Interviewer: A lone phenylalanine, with aspartates nearby, marks this site on the carbohydrate-binding module family 13 protein from Hydnum rufescens UP504.

The target sequence is: MTLEFGLSYTIINVKSGTALDLDDNNNKYVVGFPIDGNTNQQWILEDAGDGFVRIKNLNGVGKYLCIDGNAKDGAPAICSAHQQTWRIIPESGDPDHLRISFSGINWVIDLANGQSAPDTYVQIWESQGSADNQVWIFKHLKV

The starting minibinder, of 87 residues, is: RRYELVLKIKITSETPEEYLEELKKILEKLGLKIFERVEEIDIGNFKIRFMSAKTGDGRLYLLNVIYDKEEKTAEIYIFEKPKKEEQ

The predicted pose of the binder on its target:
């Protein structure tokens, strides 16, 4: 329910049951992957002011969730040194279900087609109210 | 990675508990015995369970079981610690 800065989270997709994962084969692209307890699936929130956050991967020094290229449907989610800001938006009626909005505008972190397969790519996509592949739960897991 | 994916198993299960007996039999054939239940979460249509399992010589494996309440299937991902762990 309440998210804390400085605490590490596993970020789990509601449609697939898999986690937001910095692919350690390339250390760049963010994918969906079954929860495995590795640090590349641990994310730390930092306060960026005005209700925005930076989302840092625990496994990389100075690696933040951002996108590759311009904001558009299908822009790949990556980790890089760029300190991209996001707004965490609770779903109406279920405050534990969250969308991760690019700079607070109408593109959100999206698991491609909601697939549960390991290494399913993650992107931003226009927010769609019925699309639960755009909905995530932040959990402090010890696995 | 601390653990690497080594096996995926899919079991049809009418309830979130029914698959456990079949899973134990499969693990036994692999030389693994369930050691400890670690964590459980409910998310959307899923009940997700984390368990550990051991070989007779003490090697540890992590099991992530994703039970889909609509499909009535358990997908079990089995992870082992990498053999060339350097740090």
């Amino acid at each position: 329910m309440t998210l804390e800065f400085g605490l590490s989270y596993t970020i789990i997709n509601v449609k697939s049951g898999t986690a937001l994962d910095l692919d350690d084969n390339n250390n760049k692209y963010v994918v969906g992957f079954p929860i495995d307890g590795n640090t590349n699936q641990q994310w730390i929130l930092e306060d960026a002011g005005d209700g925005f956050v930076r989302i840092k991967n625990l496994n990389g020094v100075g690696k933040y969730l951002c996108i590759d290229g311009n904001a558009k449907d299908g822009a790949p989610a990556i980790c890089s040194a760029h300190q991209q800001t996001w707004r965490i938006i609770p779903e109406s009626g279920d405050p534990d279900h969250l969308r991760i909005s690019f700079s607070g505008i109408n593109w959100v972190i999206d698991l491609a087609n909601g697939q549960s397969a390991p290494d399913t790519y993650v992107q931003i996509w226009e927010s769609q109210g019925s699309a639960d592949n755009q909905v995530w739960i932040f959990k402090h897991l010890k696995v | 990675r601390r653990y690497e994916l080594v096996l995926k198993i899919k079991i049809t299960s009418e309830t979130p508990e029914e698959y456990l007996e079949e899973l134990k039999k499969i693990l036994e054939k692999l030389g693994l015995k369930i050691f400890e239940r670690v964590e459980e979460i409910d998310i959307g249509n899923f009940k997700i369970r984390f368990m550990s399992a051991k070989t007779g010589d003490g090697r540890l494996y992590l099991l992530n079981v994703i039970y889909d309440k609509e499909e009535k299937t358990a997908e079990i991902y089995i992870f082992e610690k990498p053999k060339k762990e350097e740090q």

Designer: All structures and binding effects here come from computational prediction, not laboratory measurement. Each mutant is made from the running best and compared with it. Residues are the binder's unless we call them the target's.

Interviewer: Take E39M, I43F and N64M together. E39 grazes target L141, I43 rests on target I12, V14 and I137, and N64 hydrogen-bonds to the backbone of target I35. Keep or drop?

Designer: Drop it; predicted binding suffers badly, and no reliable pose emerges. Phenylalanine may crowd the hydrophobic patch, and methionine cannot replace asparagine's hydrogen bond, but the effects are inseparable.

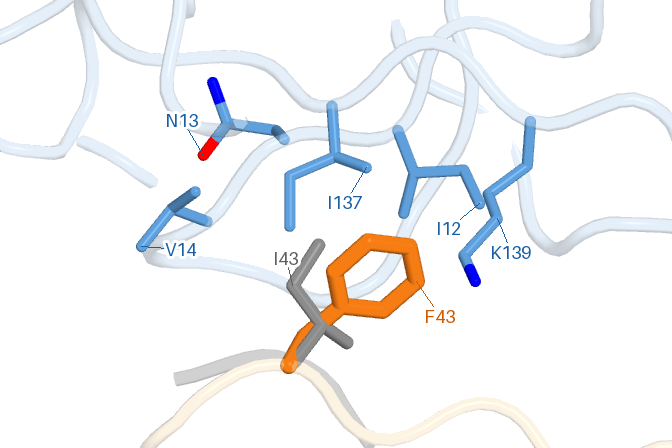
I43F on the earlier pose near target I12, V14 and I137, with the old side chain gray, the new orange and target residues blue. Only one of the repeated predictions is pictured each time, with dashes for its possible hydrogen bonds; the text goes by what most predictions agree on, which may be fewer bonds.

Interviewer: R1, in a loop, forms salt bridges with target D21, D24 and D36, L62 touches target D36, and E39 grazes target L141. After R1G, E39D and L62I, does binding go down?

Designer: Yes, the prediction falls steeply. Without a trustworthy pose, no single mutation can be blamed.

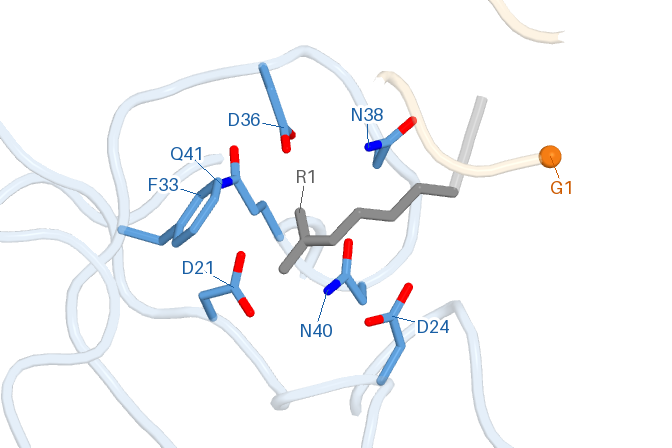
R1G on the earlier pose, near target D21, D24 and D36.

Interviewer: R1Y, E39W and Y77I replace that same arginine, the glutamate beside target L141 and a tyrosine on target P34. Is binding increased, decreased or unchanged?

Designer: Greatly decreased in the model, again with no dependable pose. Lost charge or altered bulk could contribute.

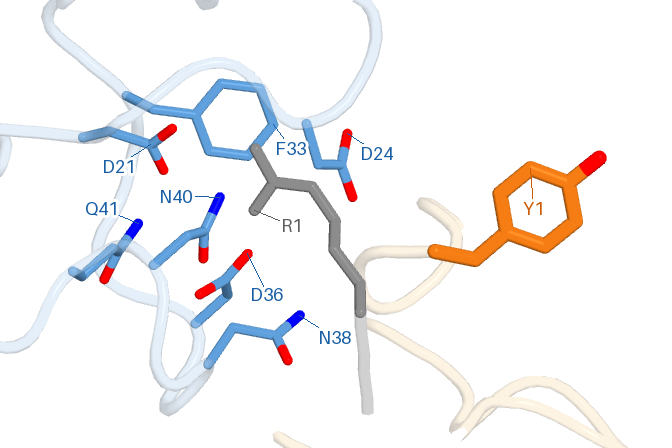
R1Y near target D21, D24, F33 and D36.

Interviewer: Loop residue Y3 makes a backbone hydrogen bond to target N38. Tighter or looser after Y3F?

Designer: Looser, by prediction. Phenylalanine keeps that bond and also leans on target N38, so the contacts don't explain the cost of removing the hydroxyl.

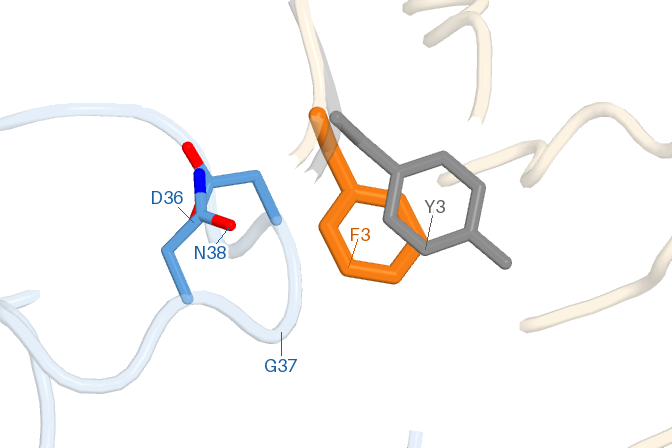
Y3F beside target D36, G37 and N38.

Interviewer: I43, on strand 2, covers target I12, V14 and I137. Would you keep I43L?

Designer: Drop it; computed binding weakens. Leucine misses target V14, and F46 leaves target G17. Branching near the backbone may fit this patch better.

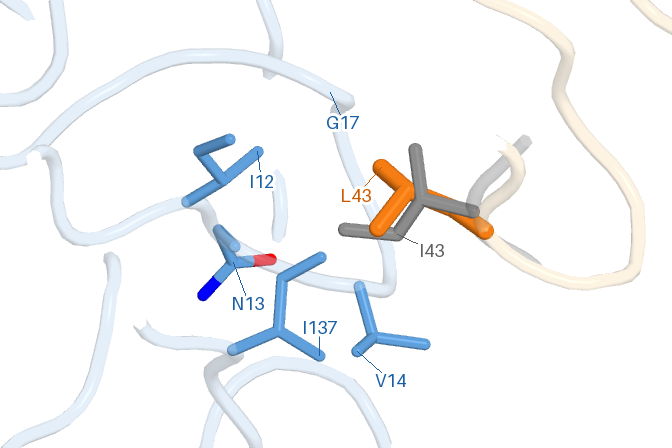
I43L among target I12, V14 and I137.

Interviewer: Y3 bonds to target N38, E75 brushes target S116, and F79 lies against target F33 and D36. Does binding fall with Y3V, E75P and F79K?

Designer: Yes, sharply in the prediction, leaving no credible pose. Proline might disrupt strand 5, and lysine gives up an aromatic face, though neither is isolated here.

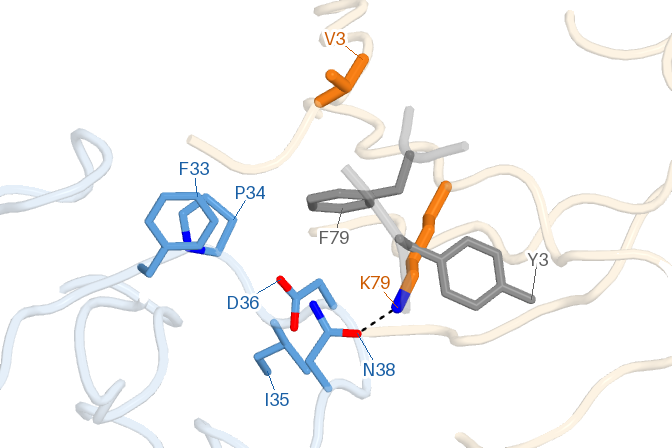
F79K and Y3V near target F33, D36 and N38.

Interviewer: F50, on strand 3, contacts target I35 and V143. How would you classify binding after F50I?

Designer: Increased, as modelled, so this becomes the running best. I50 retains only target I35, while N64 settles against that residue and R2 against target N38. A smaller hydrophobic group may let the sheet sit more snugly.

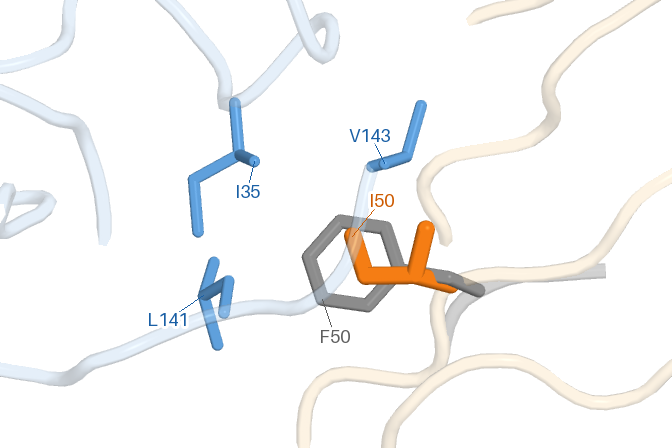
F50I beside target I35, L141 and V143.

Interviewer: F79, on strand 5, meets target F33 and D36. Tighter or looser with F79H?

Designer: Much looser, the model says. Histidine holds on to target D36 but loses target F33, suggesting that a smaller, polar ring partners that phenylalanine poorly.

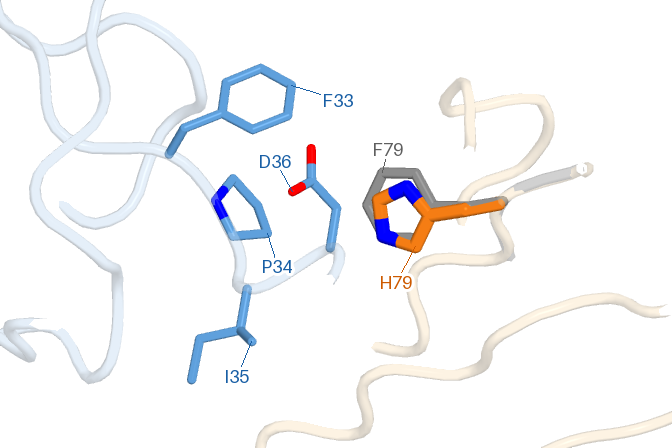
F79H near target F33, P34 and D36.

Interviewer: E39 now rests on target L141, L62 on target D36, and F79 on target F33 and D36. Keep or drop E39I, L62I and F79M together?

Designer: Drop them; expected binding is far weaker. The pose shifts: I39 just reaches target V143, I62 has no stable partner, and M79 meets target F33 and P34. R2 and Y3 leave target N38, and R2's new salt bridge to target D23 apparently cannot compensate.

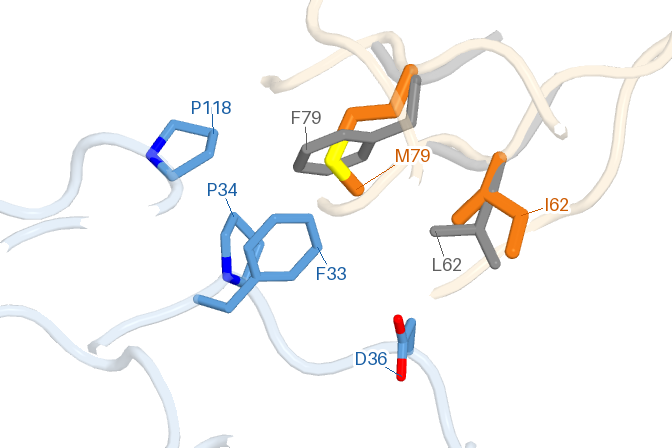
F79M and L62I near target F33, P34 and D36, with the old binder laid onto the new pose.

Interviewer: Loop residue R2 touches target D24 and N38. Does R2N lower binding?

Designer: No, predicted binding stays about level, and the running best retains arginine. Asparagine makes a backbone hydrogen bond to target N38, so the charge here seems dispensable.

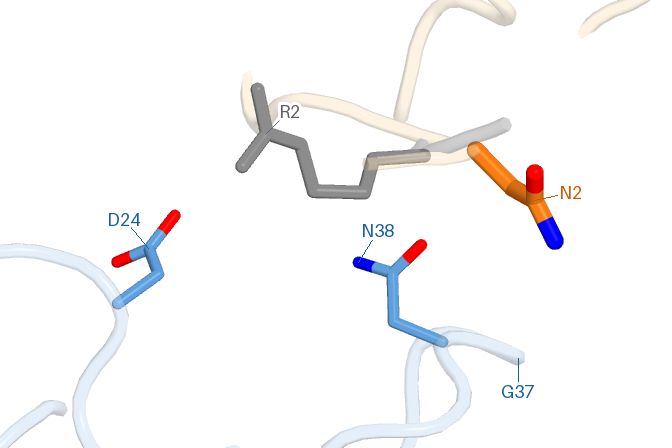
R2N beside target D24, G37 and N38.

Interviewer: Classify R2W, I48S and F79N together. R2 contacts target D24 and N38, I48 target G17, and F79 target F33 and D36.

Designer: Computed binding is greatly decreased, with no convincing pose. Small polar groups at 48 and 79 may remove useful packing; tryptophan's share is unknown.

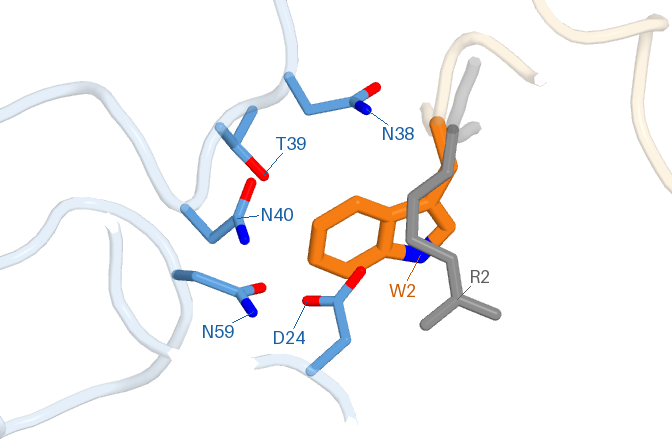
R2W near target D24, N38 and N40.

Interviewer: And F79M alone, replacing the ring on target F33 and D36: tighter or looser?

Designer: Far looser, by prediction. Methionine reaches target F33 and P34, but R2 swings toward target D23, Y3 loses its bond to target N38, and N64 stops packing against target I35. A flexible chain probably positions the binder less well than a flat ring.

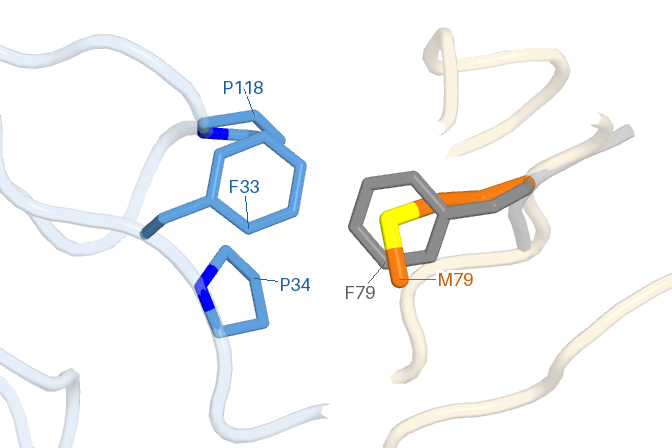
F79M near target F33, P34 and P118, with the old binder laid onto the new pose.

Interviewer: I48, on strand 3, lies over target G17. Would you keep I48S by itself?

Designer: Drop it; modelled binding suffers. Serine finds no lasting contact, and packing is lost between I43 and target I12 and between N64 and target I35. Glycine has no side chain, so the binder probably must supply the bulk.

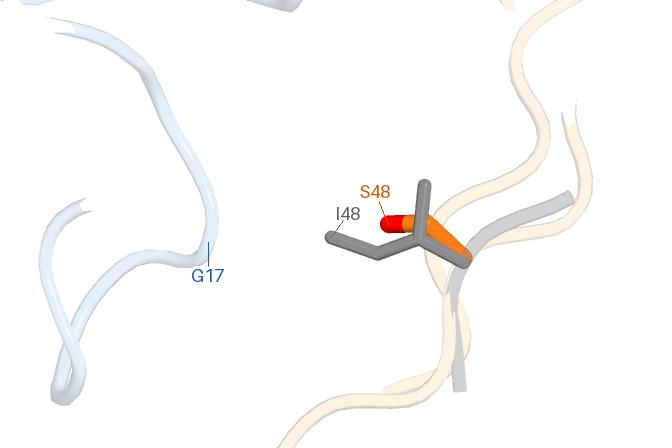
I48S opposite target G17.

Interviewer: F46, on the same strand, spans target K15, S16 and G17. Does binding drop after F46L?

Designer: No, it is predicted to rise, and F46L joins F50I in the running best. Leucine touches only target S16, while R1 gains contacts with target D21 and D24. Less bulk here may help the distant loop settle.

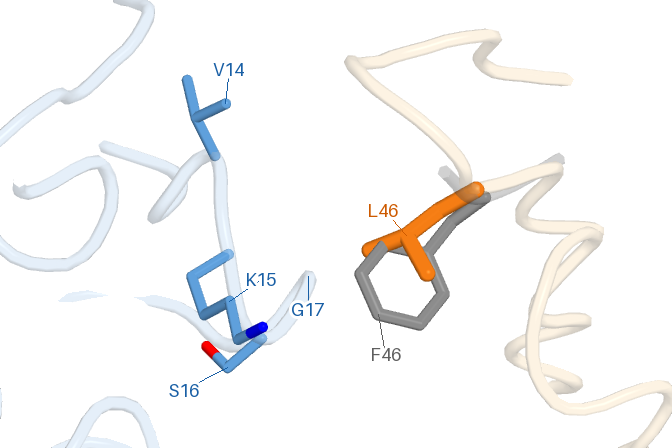
F46L beside target K15, S16 and G17.

Interviewer: R1 now pairs with target D21, D24 and D36 and leans on target F33 and N38. How do you classify R1G alone?

Designer: Essentially unchanged in the prediction, so arginine stays. Glycine merely skims target N38, and some contacts elsewhere vanish. Exposed salt bridges on a flexible end may contribute little because water competes for the charges.

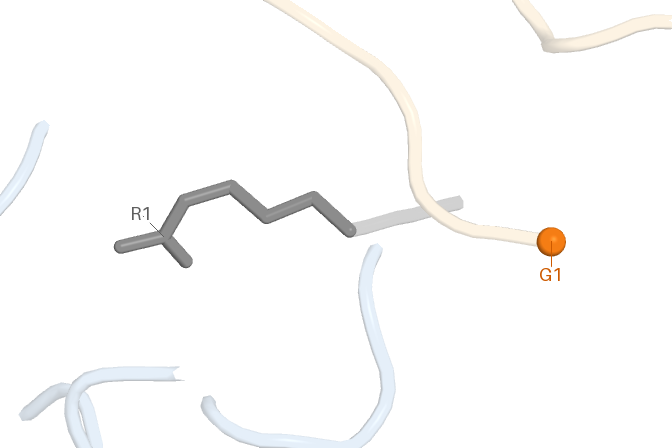
R1G, with the old binder laid onto the new pose and no target residue close enough to draw.

Interviewer: Y3 bonds to target N38, N64 bonds to target I35, and F79 covers target F33, P34 and D36. Tighter or looser with Y3F, N64H and F79L?

Designer: Much looser, as computed. F3 meets target D36 and H64 bonds to the backbone of target G17 and I35, but L79 scarcely reaches target P34. Losing the ring at 79 is a plausible cause, though not separable here.

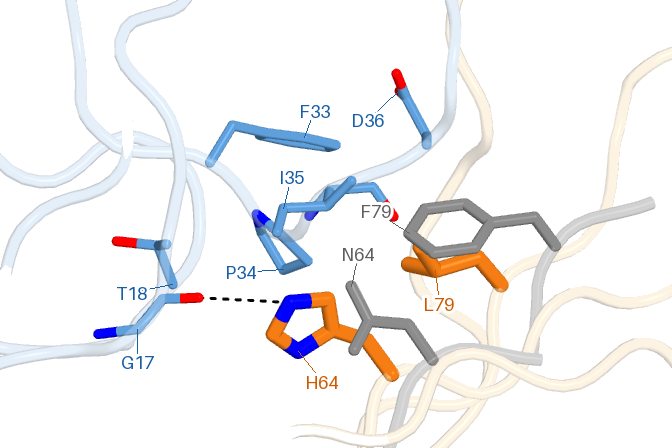
N64H and F79L near target G17, F33, P34 and I35.

Interviewer: E39, on strand 2, touches target L141 and hydrogen-bonds to the backbone of target K142. Keep or drop E39F?

Designer: Drop it; predicted binding suffers heavily. Phenylalanine still touches target L141 but cannot make the bond. I41 loses target L141, and L62 takes over target V143 from I50. The lost bond and extra bulk may both matter.

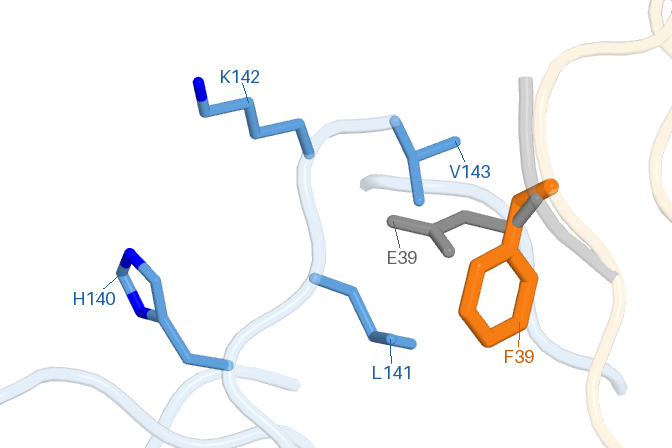
E39F beside target L141, K142 and V143.

Interviewer: I66, on strand 4, only brushes target S16, G17 and T18. Does I66A reduce binding?

Designer: Yes, it goes down in the model. Alanine makes no consistent contact, and R2 and Y3 lose their backbone bonds to target N38. Isoleucine may support the interface indirectly.

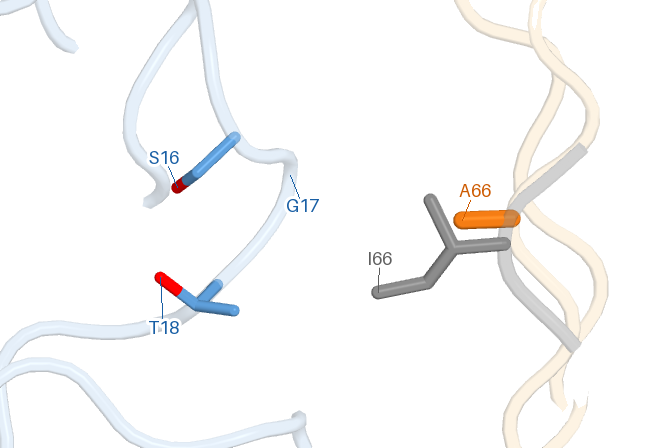
I66A near target S16, G17 and T18.

Interviewer: Classify Y3F, I43V and L62I together. Y3 bonds to target N38, I43 sits on target I12, V14 and I137, and L62 on target D36.

Designer: Predicted binding is increased, making this the running best. F3 lies along target D36, G37 and N38, V43 keeps target V14 and I137, and I62 keeps target D36. R1 moves from target D24 to target D23 and N25. Valine preserves isoleucine's early branching, but no mutation earns individual credit. Y3F alone is unfavorable in the starting design, so context probably matters.

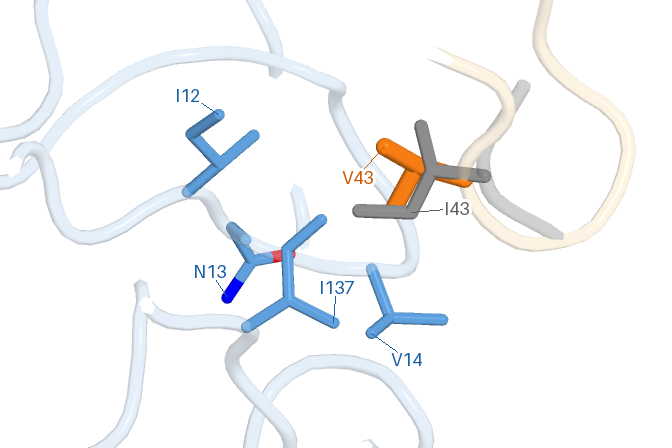
I43V among target I12, V14 and I137.

Interviewer: Which design is best overall?

Designer: The one carrying Y3F, I43V, F46L, F50I and L62I. It has a confidently modelled interface and is predicted to bind far better than the start.

Its sequence is: RRFELVLKIKITSETPEEYLEELKKILEKLGLKIFERVEEIDVGNLKIRIMSAKTGDGRLYILNVIYDKEEKTAEIYIFEKPKKEEQ

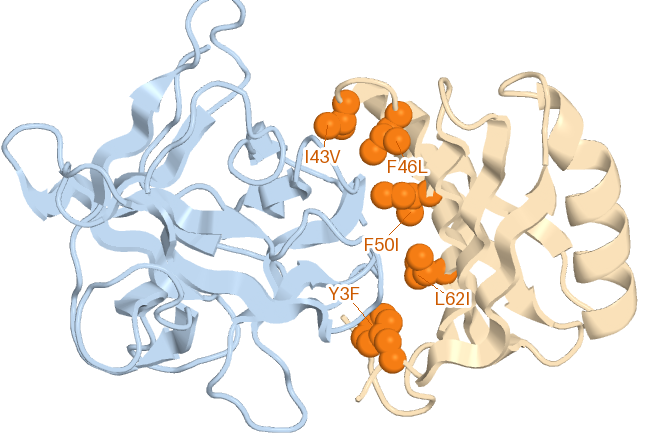
The final complex, with the target pale blue, the binder pale orange and side chains that differ from the start as orange spheres.

Interviewer: What does this target want from a binder?

Designer: The predictions favor phenylalanine at 79, against target F33, P34 and D36, on a sheet of moderately sized aliphatic residues. That means isoleucine at 50 for target I35, leucine at 46 for target S16, isoleucine at 48 over target G17, and valine or isoleucine at 43 for target V14 and I137. The favored designs also retain I66, along with E39 and N64 for hydrogen bonds to the target backbone.

They argue against replacing F79, shrinking 48 or 66, and placing phenylalanine at 39, 46 or 50. Despite the nearby aspartates, either N-terminal arginine can be replaced individually at little predicted cost.